# Antibody substitutions against a phosphoribosyl-ATP pyrophosphatase

The target was phosphoribosyl-ATP pyrophosphatase from Bacillota.

Target sequence: MEDVLTELYEVVTQRHENPQEGSYTCYLFDQGLDKILKKVGEESAETIIAAKNGIKEDTVGEISDLLFHLVVMMKNEGITPDDVKAELSKRHQKSGNLKKFHQVDKNT

Starting Fv, numbered sequentially along each chain (H: heavy, L: light; target residues carry no prefix): VH: EVQLQQSGTVLARPGASVKMSCEASGYTGKLFAIHWVKQRPGQGLEWIGAIYPEEGFPSYIQKFKGKAKLTAVTSTTSVYMELSSLTNEDSAVYYCTLSYPFDEFGYWGQGTLVTVSA VL: EIVLTQSPVTLSVTPGDSVSLSCRASRDVSTSLHWFQQTSHESPRLLIKYASTLESGIPSRFSGSGSGTDFTLSINSVETEDFGMYFCQQNFYYPLTFGGGTKLEIK

The predicted pose of the binder on its target:
């Protein structure tokens, strides 16, 4: 998972920088932000439906489709995998620190 | 399990058109993309193009623009390829293959043989 | 358009031999190079994706390596069902392109 997100972003970046006829990714960039966002919304809904149906393989497929379109959105908006990883790491670290600070708040 | 079933062998005359089908079964989601690949006898594989049924657009390599026409019916799991103005160079087996957004060709149809002769 | 050059064109071996098939890309395709097998007038079958990842259901005697422009498919101890055509394919650039193939045949 860690390297897959970065690898996918590299392929998507190549598509963004080198417009190529026939590529679905290039088609998305050509259509623009509104189209990309529509796909993210659609794949999110399909993920919810697949999860409620309870078939693991279908749900994995829809999650994968959603992640792909999120990466396309990220590239279109100048957001890197490192940006997302940094934010998630910051939240994880902050949560642990908050528990420590609450114990220190009280005064003698 | 996902299976792609293609229509049967076609015998055609030069100048005619042929329309072939590719139908997915065992797939409960929407088809993402169906690609078409040409293989002439004793030769390698050549990518023709793709159709994205939900998006409603086809895409072609330049060589096949005007030669091939890809269509899909949005309410079915079937896609079609029509070849026009047939010549001997169009005699080949034509495969459909299902791809996911990463353009991986994990599932292939059995192929449709097209033979063009006078 | 990316040209994939496969070598050798034909490889004659005895069952039990270990072999390597080469695919050279005309430009850097990163690891976006995939290998297919085609036997006895059947449709192609995906063996290796992204240079080195074995597709589900493919025997472990198949392996792949390489990145950039030079790629190798290895078959450890060839079995009789392995004879046929092998194609490399790239999807880093459009149009998607295939190599000319290597025929693996019995000696």
């Amino acid at each position: 998972m860690e390297d897959v997100l970065t690898e996918l972003y590299e392929v998507v970046t190549q598509r963004h920088e080198n417009p190529q006829e026939g590529s679905y990714t290039c088609y998305l960039f050509d259509q623009g932000l509104d189209k990309i966002l529509k796909k993210v919304g659609e794949e999110s809904a399909e993920t919810i439906i697949a999860a409620k149906n309870g078939i693991k393989e279908d749900t994995v497929g829809e999650i994968s489709d959603l992640l792909f379109h999120l990466v396309v959105m990220m590239k279109n908006e100048g957001i890197t995998p490192d940006d997302v990883k940094a934010e998630l790491s910051k939240r994880h670290q902050k949560s642990g620190n908050l528990k420590k600070f609450h114990q220190v708040d009280k005064n003698t | 399990e996902v299976q792609l079933q293609q229509s049967g062998t076609v015998l055609a005359r030069p100048g005619a058109s042929v329309k072939m089908s590719c139908e997915a079964s065992g797939y409960t989601g929407k088809l993402f993309a169906i690609h078409w690949v040409k293989q002439r006898p004793g030769q390698g594989l050549e990518w023709i193009g793709a159709i994205y049924p939900e998006e409603g657009f086809p895409s072609y390599i330049q060589k096949f623009k005007g030669k091939a026409k890809l269509t899909a019916v949005t309410s079915t799991t079937s896609v079609y390829m029509e070849l026009s103005s047939l010549t001997n160079e169009d005699s080949a087996v034509y495969y459909c293959t299902l791809s996911y957004p990463f353009d991986e060709f994990g599932y292939w149809g059995q192929g449709t043989l097209v033979t063009v002769s006078a | 358009e990316i040209v994939l050059t496969q070598s050798p064109v034909t490889l004659s071996v005895t069952p039990g031999d270990s072999v390597s098939l080469s695919c050279r890309a005309s430009r850097d395709v990163s690891t976006s190079l995939h290998w297919f097998q085609q036997t006895s007038h059947e449709s192609p079958r995906l063996l290796i994706k992204y240079a080195s990842t074995l597709e589900s259901g493919i025997p472990s005697r198949f392996s792949g390596s390489g990145s950039g422009t030079d790629f190798t498919l290895s078959i450890n101890s060839v079995e009789t069902e392995d004879f046929g055509m092998y194609f490399c394919q790239q999807n880093f650039y459009y149009p998607l392109t295939f190599g000319g193939g290597t025929k693996l045949e019995i000696k």

All structures and binding outcomes here were computational predictions, and none was measured experimentally.

## 1. Variant H:F57Y/H:P101V/L:Y94L

In the starting design, H:Phe57 packed against Tyr27, and H:Pro101 against Asp65 and Phe68. L:Tyr94 lay along Arg15 and the Gln20–Ser23 loop, with a backbone hydrogen bond to Gln20. Predicted affinity fell, and the complex could not be modelled reliably. Leucine may have covered the loop less well than a flat ring, although any of the three substitutions could have been responsible.

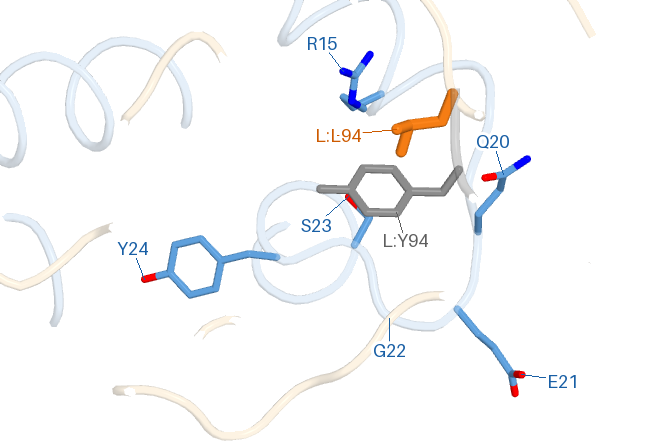
L:Y94L beside Arg15 and Gln20–Tyr24, with the old side chain in gray, the new one in orange and target residues in blue. Only one of the repeated predictions is pictured each time, with dashes for its possible hydrogen bonds; only those that persist from model to model count as bonds in the text.

## 2. Variant H:F32I/H:Y52I/L:Y94L

H:Phe32 and H:Tyr52 both rested on Tyr24, while L:Tyr94 covered the adjoining loop. The predicted effect was negative, with no dependable binding geometry. Exchanging three rings for branched aliphatic groups plausibly removed too much packing surface.

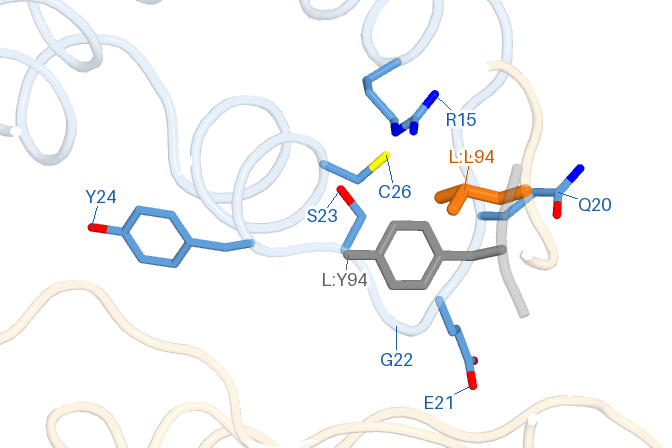
L:Y94L with Arg15, Gln20–Tyr24 and Cys26.

## 3. Variant H:S59R/L:N91P/L:Y93L

H:Ser59 hydrogen-bonded to the Gly22 backbone, the L:Asn91 backbone bonded to Arg15, and L:Tyr93 touched Gln14. Predicted affinity dropped, and the antibody's placement was uncertain. Proline restricts the main chain and may have distorted CDR-L3 where it met Arg15.

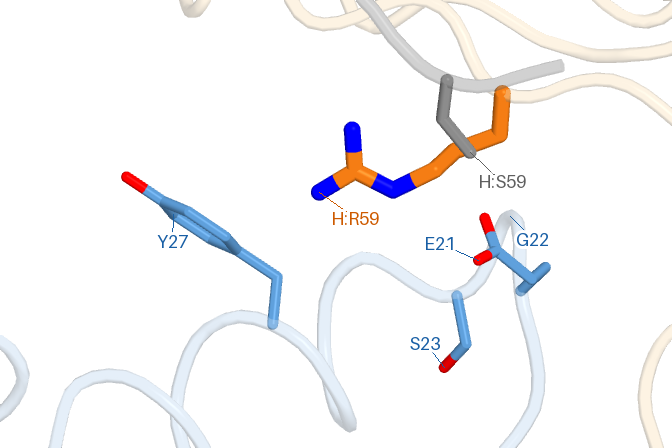
H:S59R near Glu21, Gly22, Ser23 and Tyr27.

## 4. Variant H:F57W/H:S59R/L:N91W

The original residues contacted Tyr27, Gly22 and Arg15, respectively. Predicted affinity was essentially unchanged, so the starting design remained the current lead.

In a shifted pose, H:Trp57 spread across Gly22, Ser23, Tyr24 and Tyr27. H:Arg59 touched Gly22 without serine's hydrogen bond, and L:Trp91 kept the backbone bond to Arg15. H:Lys30 and H:Leu31 gained backbone bonds to Asp65, but the H:Thr28–Asp58 hydrogen bond, H:Phe32–Tyr24 packing and H:Glu54–Lys39 salt bridge disappeared. Gains and losses apparently cancelled.

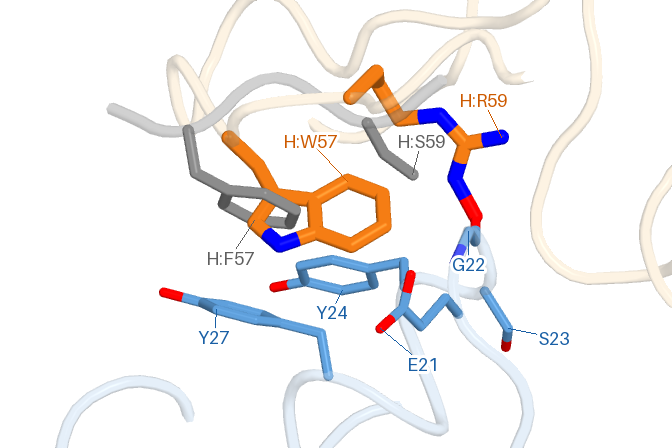
H:F57W/H:S59R with Glu21–Tyr24 and Tyr27.

## 5. Variant H:S59K/H:P101K/H:F102M

H:Ser59 bonded to Gly22, while H:Pro101 and H:Phe102 shared Phe68 and also reached Asp65 and Leu8, respectively. The predicted effect was strongly negative, and no credible complex emerged. Despite the nearby aspartate, a lysine at H:101 probably suited this largely hydrophobic patch poorly, and methionine lacked the shape of the ring it replaced.

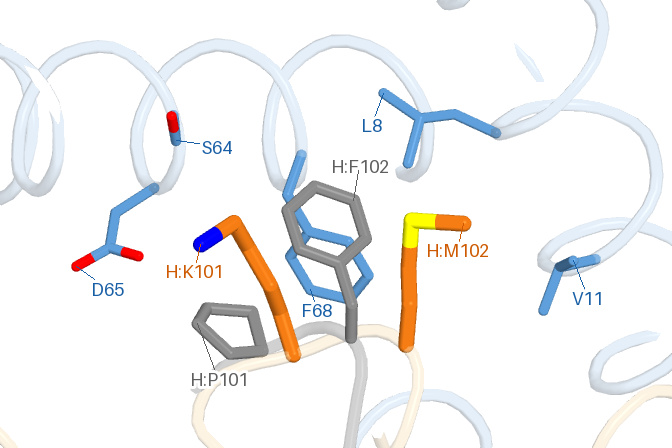
H:P101K/H:F102M among Leu8, Val11, Ser64, Asp65 and Phe68.

## 6. Variant H:T28S/H:K30R/L:F92Y

H:Thr28 hydrogen-bonded to Asp58, and H:Lys30 only grazed Glu46. L:Phe92 packed on Val11 and Gln14, with a backbone bond to Arg15. Predicted affinity rose, and this variant became the current lead.

The pose shifted, and H:Arg30 formed salt bridges with Glu43, Glu46 and Glu62, despite lying near Lys39. H:Ser28 merely brushed Glu57 and Gly61, while L:Tyr92 packed on Gln14 and made a backbone bond to it. H:Tyr100 gained contact with Phe68, H:Pro101 with Leu8 and H:Phe102 with Glu7. Arginine's broad guanidinium group can engage several carboxylates, which offered a likely explanation, although its contribution was not isolated.

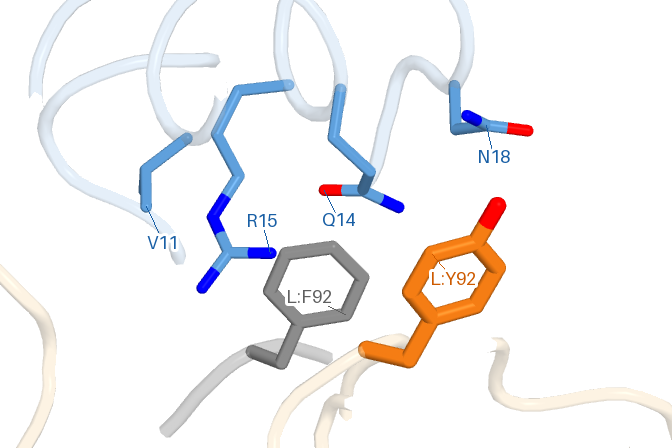
L:F92Y beside Val11, Gln14, Arg15 and Asn18.

## 7. Variant H:Y52E/H:F102H/L:Y92D

In the current lead, H:Tyr52 packed on Tyr24 and bonded to the Gly22 and Tyr24 backbones. H:Phe102 covered Val4, Glu7, Leu8 and Val11, and L:Tyr92 engaged Gln14. Predicted affinity fell sharply, with no trustworthy pose. Two new carboxylates and a polar imidazole would probably have been costly to bury where larger rings had packed.

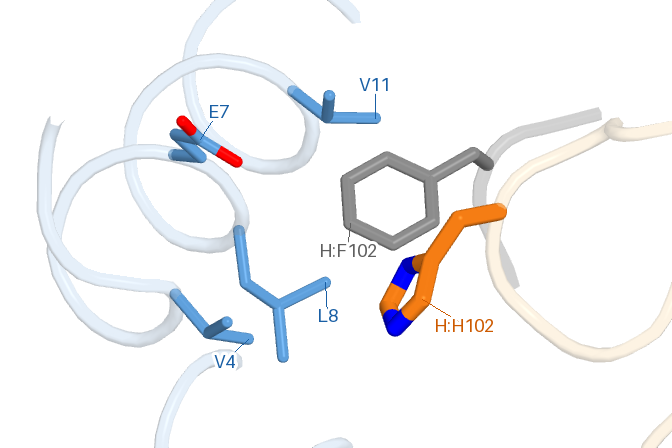
H:F102H against Val4, Glu7, Leu8 and Val11.

## 8. Variant H:G29Y/H:E55F/H:S59Y

H:Gly29 lay at the fringe of Gly61, Glu62 and Asp65, and H:Ser59 touched Gly22. H:Glu55 packed on Tyr24 and Tyr27 and paired with Lys35 and Lys39. A large fall in predicted affinity followed, and the binding mode was unresolved. Phenylalanine could not replace those salt bridges, and the tyrosines may have crowded sites previously held by small residues.

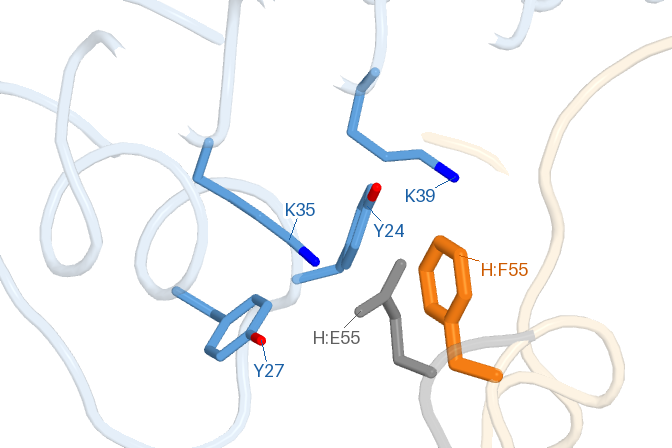
H:E55F, overlaid on the earlier design's pose, with Tyr24, Tyr27, Lys35 and Lys39.

## 9. Variant H:G29T/H:Y100F/H:F102W

H:Tyr100 hydrogen-bonded to Asp65 and packed on it and Phe68. H:Gly29 skirted Gly61, Glu62 and Asp65, and H:Phe102 sat on the Val4–Val11 helix. The predicted effect was markedly negative, leaving no reliable contacts to inspect. Added bulk at H:29 or H:102 may have interfered, but neither could be separated from the loss of the H:100 hydroxyl.

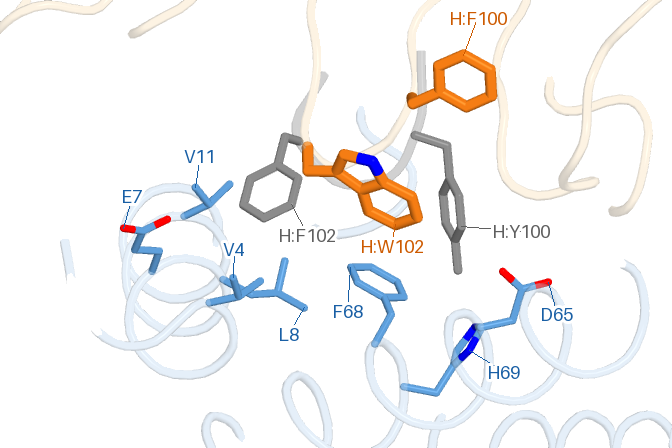
H:Y100F/H:F102W with Val4, Glu7, Leu8, Val11, Asp65, Phe68 and His69.

## 10. Variant H:G29S/H:E54I/L:Y93V

H:Gly29 made only glancing contacts, H:Glu54 paired with Lys39 while lying near Glu43, and L:Tyr93 packed on Asn18 and Gln20. Predicted affinity declined steeply, and the model found no convincing arrangement. Relieving repulsion from Glu43 perhaps did not offset a lost salt bridge and reduced loop packing. Serine may also have restricted a conformation that glycine allowed.

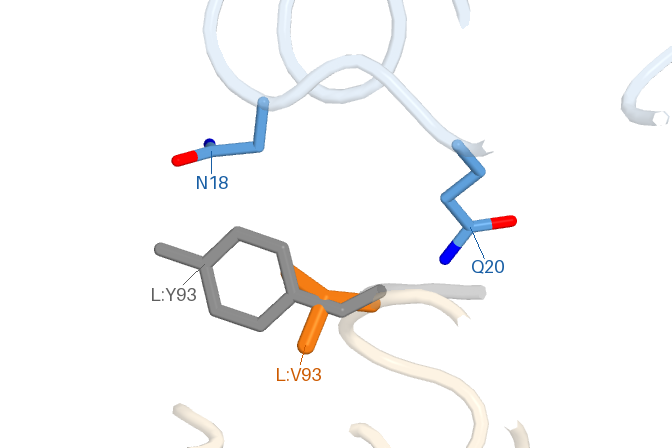
L:Y93V next to Asn18 and Gln20.

## 11. Variant H:G29D/L:Y92L/L:Y94F

H:Gly29 bordered Gly61, Glu62 and Asp65, and L:Tyr92 engaged Gln14. L:Tyr94 covered Gln20–Ser23, with a backbone bond to Gln20. The predicted effect was negative.

H:Asp29 made no persistent contact. L:Leu92 left Gln14 to pack on Asn18 and bond to Gln20 through its backbone, while L:Phe94 touched only Gln20 and Glu21. H:Arg30 gained a salt bridge to Asp65 but lost its Glu43 bridge and Glu46 packing. Reduced loop coverage and an extra negative charge beside an acidic surface were both plausible causes.

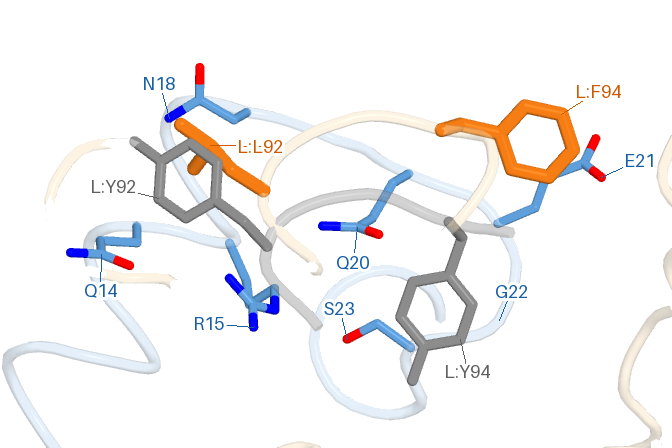
L:Y92L/L:Y94F with Gln14, Arg15, Asn18 and Gln20–Ser23.

## 12. Variant H:R30K/H:E55I/L:Y94K

H:Arg30 bridged Glu43, Glu46 and Glu62, H:Glu55 paired with Lys35 and Lys39, and L:Tyr94 covered the Gln20–Ser23 loop. Predicted affinity fell substantially, without a well-defined complex. Lysine preserved the charge at H:30 but had scarcely reached the glutamates in the starting design. Removing an acid and a ring elsewhere probably added to the loss.

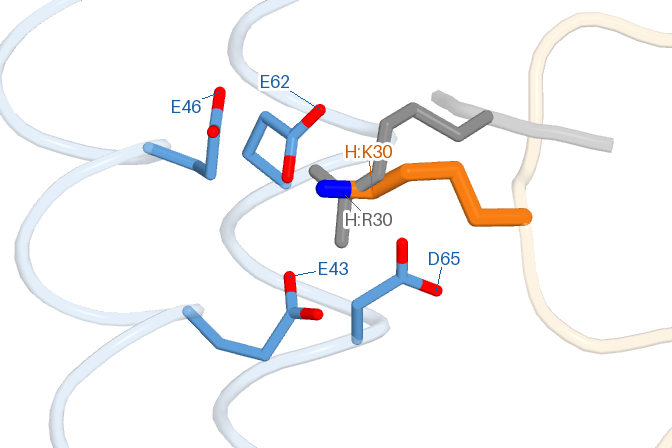
H:R30K facing Glu43, Glu46, Glu62 and Asp65.

## 13. Variant H:F32E/H:E55Q/H:F102E

H:Phe32 no longer had a stable target contact, H:Glu55 held the two lysines, and H:Phe102 packed around Leu8. The predicted effect was severely negative, and the docking was unreliable. Glutamine kept glutamate's size but not its charge, while H:Glu102 would have faced hydrophobic residues and the like-charged Glu7.

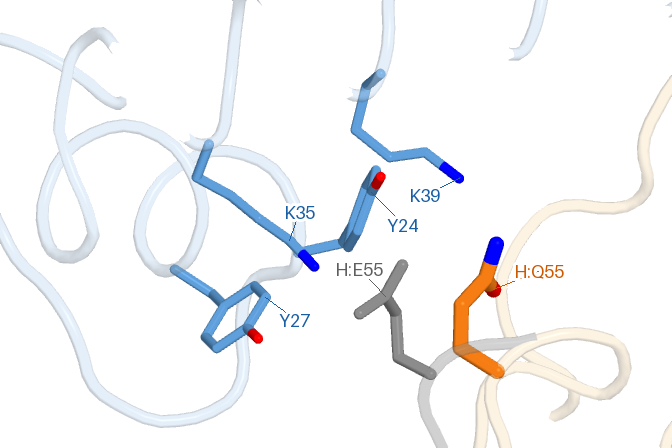
H:E55Q, superimposed on the earlier design's pose, with Tyr24, Tyr27, Lys35 and Lys39.

## 14. Variant H:G29M/H:Y52W/H:F102L

H:Gly29 sat near Glu62, H:Tyr52 bonded to the Gly22 and Tyr24 backbones, and H:Phe102 lay on the Val4–Val11 helix. Predicted affinity fell, and the interface could not be assigned with confidence. All three replacements were hydrophobic, suggesting that shape, glycine's flexibility or tyrosine's hydroxyl also mattered.

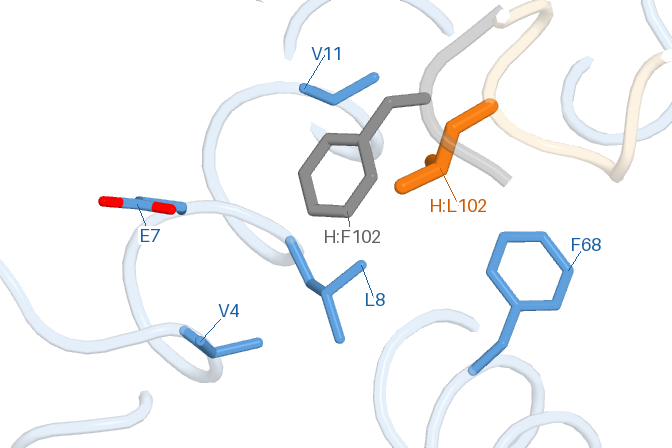
H:F102L with Val4, Glu7, Leu8, Val11 and Phe68.

## 15. Variant H:Y100V/H:F102Y/L:N91L

H:Tyr100 contacted Asp65 and Phe68, H:Phe102 packed around Leu8, and the L:Asn91 backbone bonded to Arg15. The variant showed a large loss of predicted affinity and no settled pose. Valine may have been too short to reach Phe68, and the added hydroxyl at H:102 may have fitted poorly against the helix.

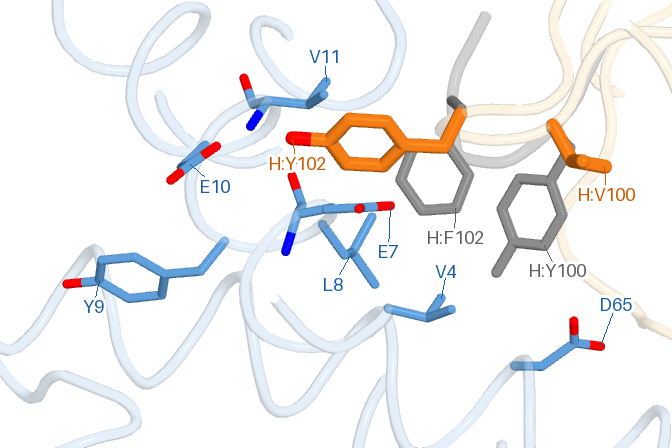
H:Y100V/H:F102Y, laid over the earlier design's pose, with Val4, Glu7–Val11 and Asp65.

## 16. Variant H:F32W/H:D103Y/L:Y94R

H:Phe32 had no lasting target contact, H:Asp103 formed a salt bridge with Arg15, and L:Tyr94 covered Gln20–Ser23. Predicted affinity dropped heavily, and the antibody's position was indeterminate. Arg15 would have lost its counter-charge just as the neighbouring loop lost its aromatic partner, which may explain the result.

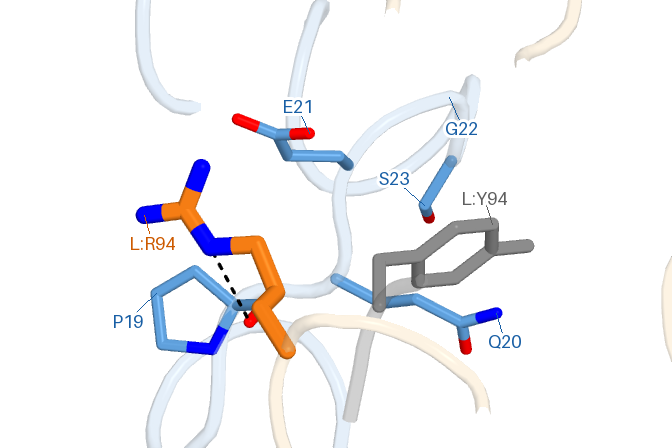
L:Y94R alongside Pro19–Ser23.

## 17. Variant H:P58K/H:Y100F/L:N91T

H:Pro58 made no consistent target contact, H:Tyr100 bonded to Asp65 and packed on it and Phe68, and the L:Asn91 backbone bonded to Arg15. Predicted affinity rose sharply, and the variant replaced the current lead.

H:Phe100 packed on Tyr24 and Phe68, while H:Leu31 gained packing and a backbone bond with Asp65. L:Thr91 retained the Arg15 bond, and H:Lys58 stayed off the target. H:Glu55 lost its bridge to Lys35 and lay near Glu43, whereas H:Glu54 no longer did.

Removing the hydroxyl may have let the H:100 ring settle between two target aromatics. However, H:Y100F had also appeared in variant 9, where predicted affinity fell, so it did not guarantee a gain. The contacts did not explain any contribution from the other two substitutions.

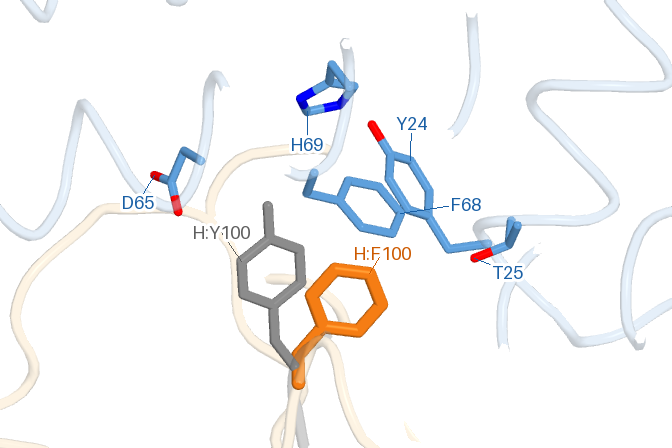
H:Y100F with Tyr24, Thr25, Asp65, Phe68 and His69.

## Final design and target preferences

Variant 17 was the best design overall, carrying H:T28S/H:K30R/H:P58K/H:Y100F/L:N91T/L:F92Y. Its predicted affinity was far above that of the starting design, and its interface was modelled with confidence.

Final sequence: VH: EVQLQQSGTVLARPGASVKMSCEASGYSGRLFAIHWVKQRPGQGLEWIGAIYPEEGFKSYIQKFKGKAKLTAVTSTTSVYMELSSLTNEDSAVYYCTLSFPFDEFGYWGQGTLVTVSA VL: EIVLTQSPVTLSVTPGDSVSLSCRASRDVSTSLHWFQQTSHESPRLLIKYASTLESGIPSRFSGSGSGTDFTLSINSVETEDFGMYFCQQTYYYPLTFGGGTKLEIK

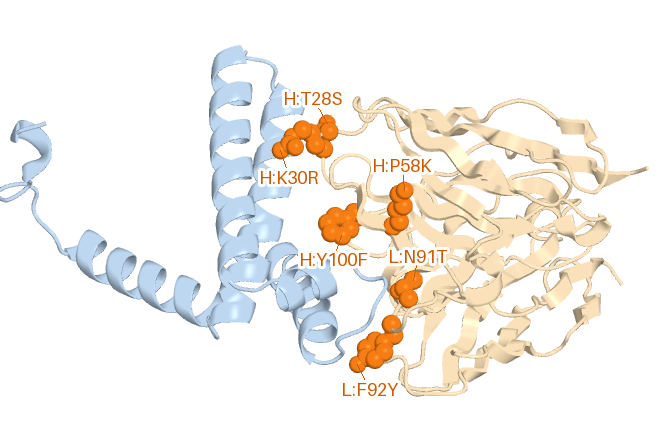
The final complex, with the target in pale blue, the antibody in pale orange and side chains differing from the start as orange spheres.

Because substitutions were always made in groups, the preferences at individual positions remained inferences. The predictions favored nonpolar packing on the target's exposed helical surfaces: H:Phe102 on Val4, Leu8 and Val11, H:Pro101 on Leu8 and Phe68, and H:Phe100 with H:Leu31 on Tyr24 and Phe68. They favored aromatic coverage of Gln14 and the Gln20–Tyr27 stretch by L:Tyr92, L:Tyr94, H:Tyr52 and H:Phe57. Charges were best matched locally, with H:Arg30 against Glu43 and Glu62, H:Glu55 against Lys39 and H:Asp103 against Arg15. L:91 bonded through its backbone and accommodated asparagine, tryptophan or threonine.

The predictions argued against burying charge at H:101 or H:102, or removing the acids that faced Lys39 and Arg15. Every variant that replaced H:Gly29, H:Tyr52, H:Glu55, H:Phe102 or L:Tyr94 lost predicted affinity, even when the replacement was conservative.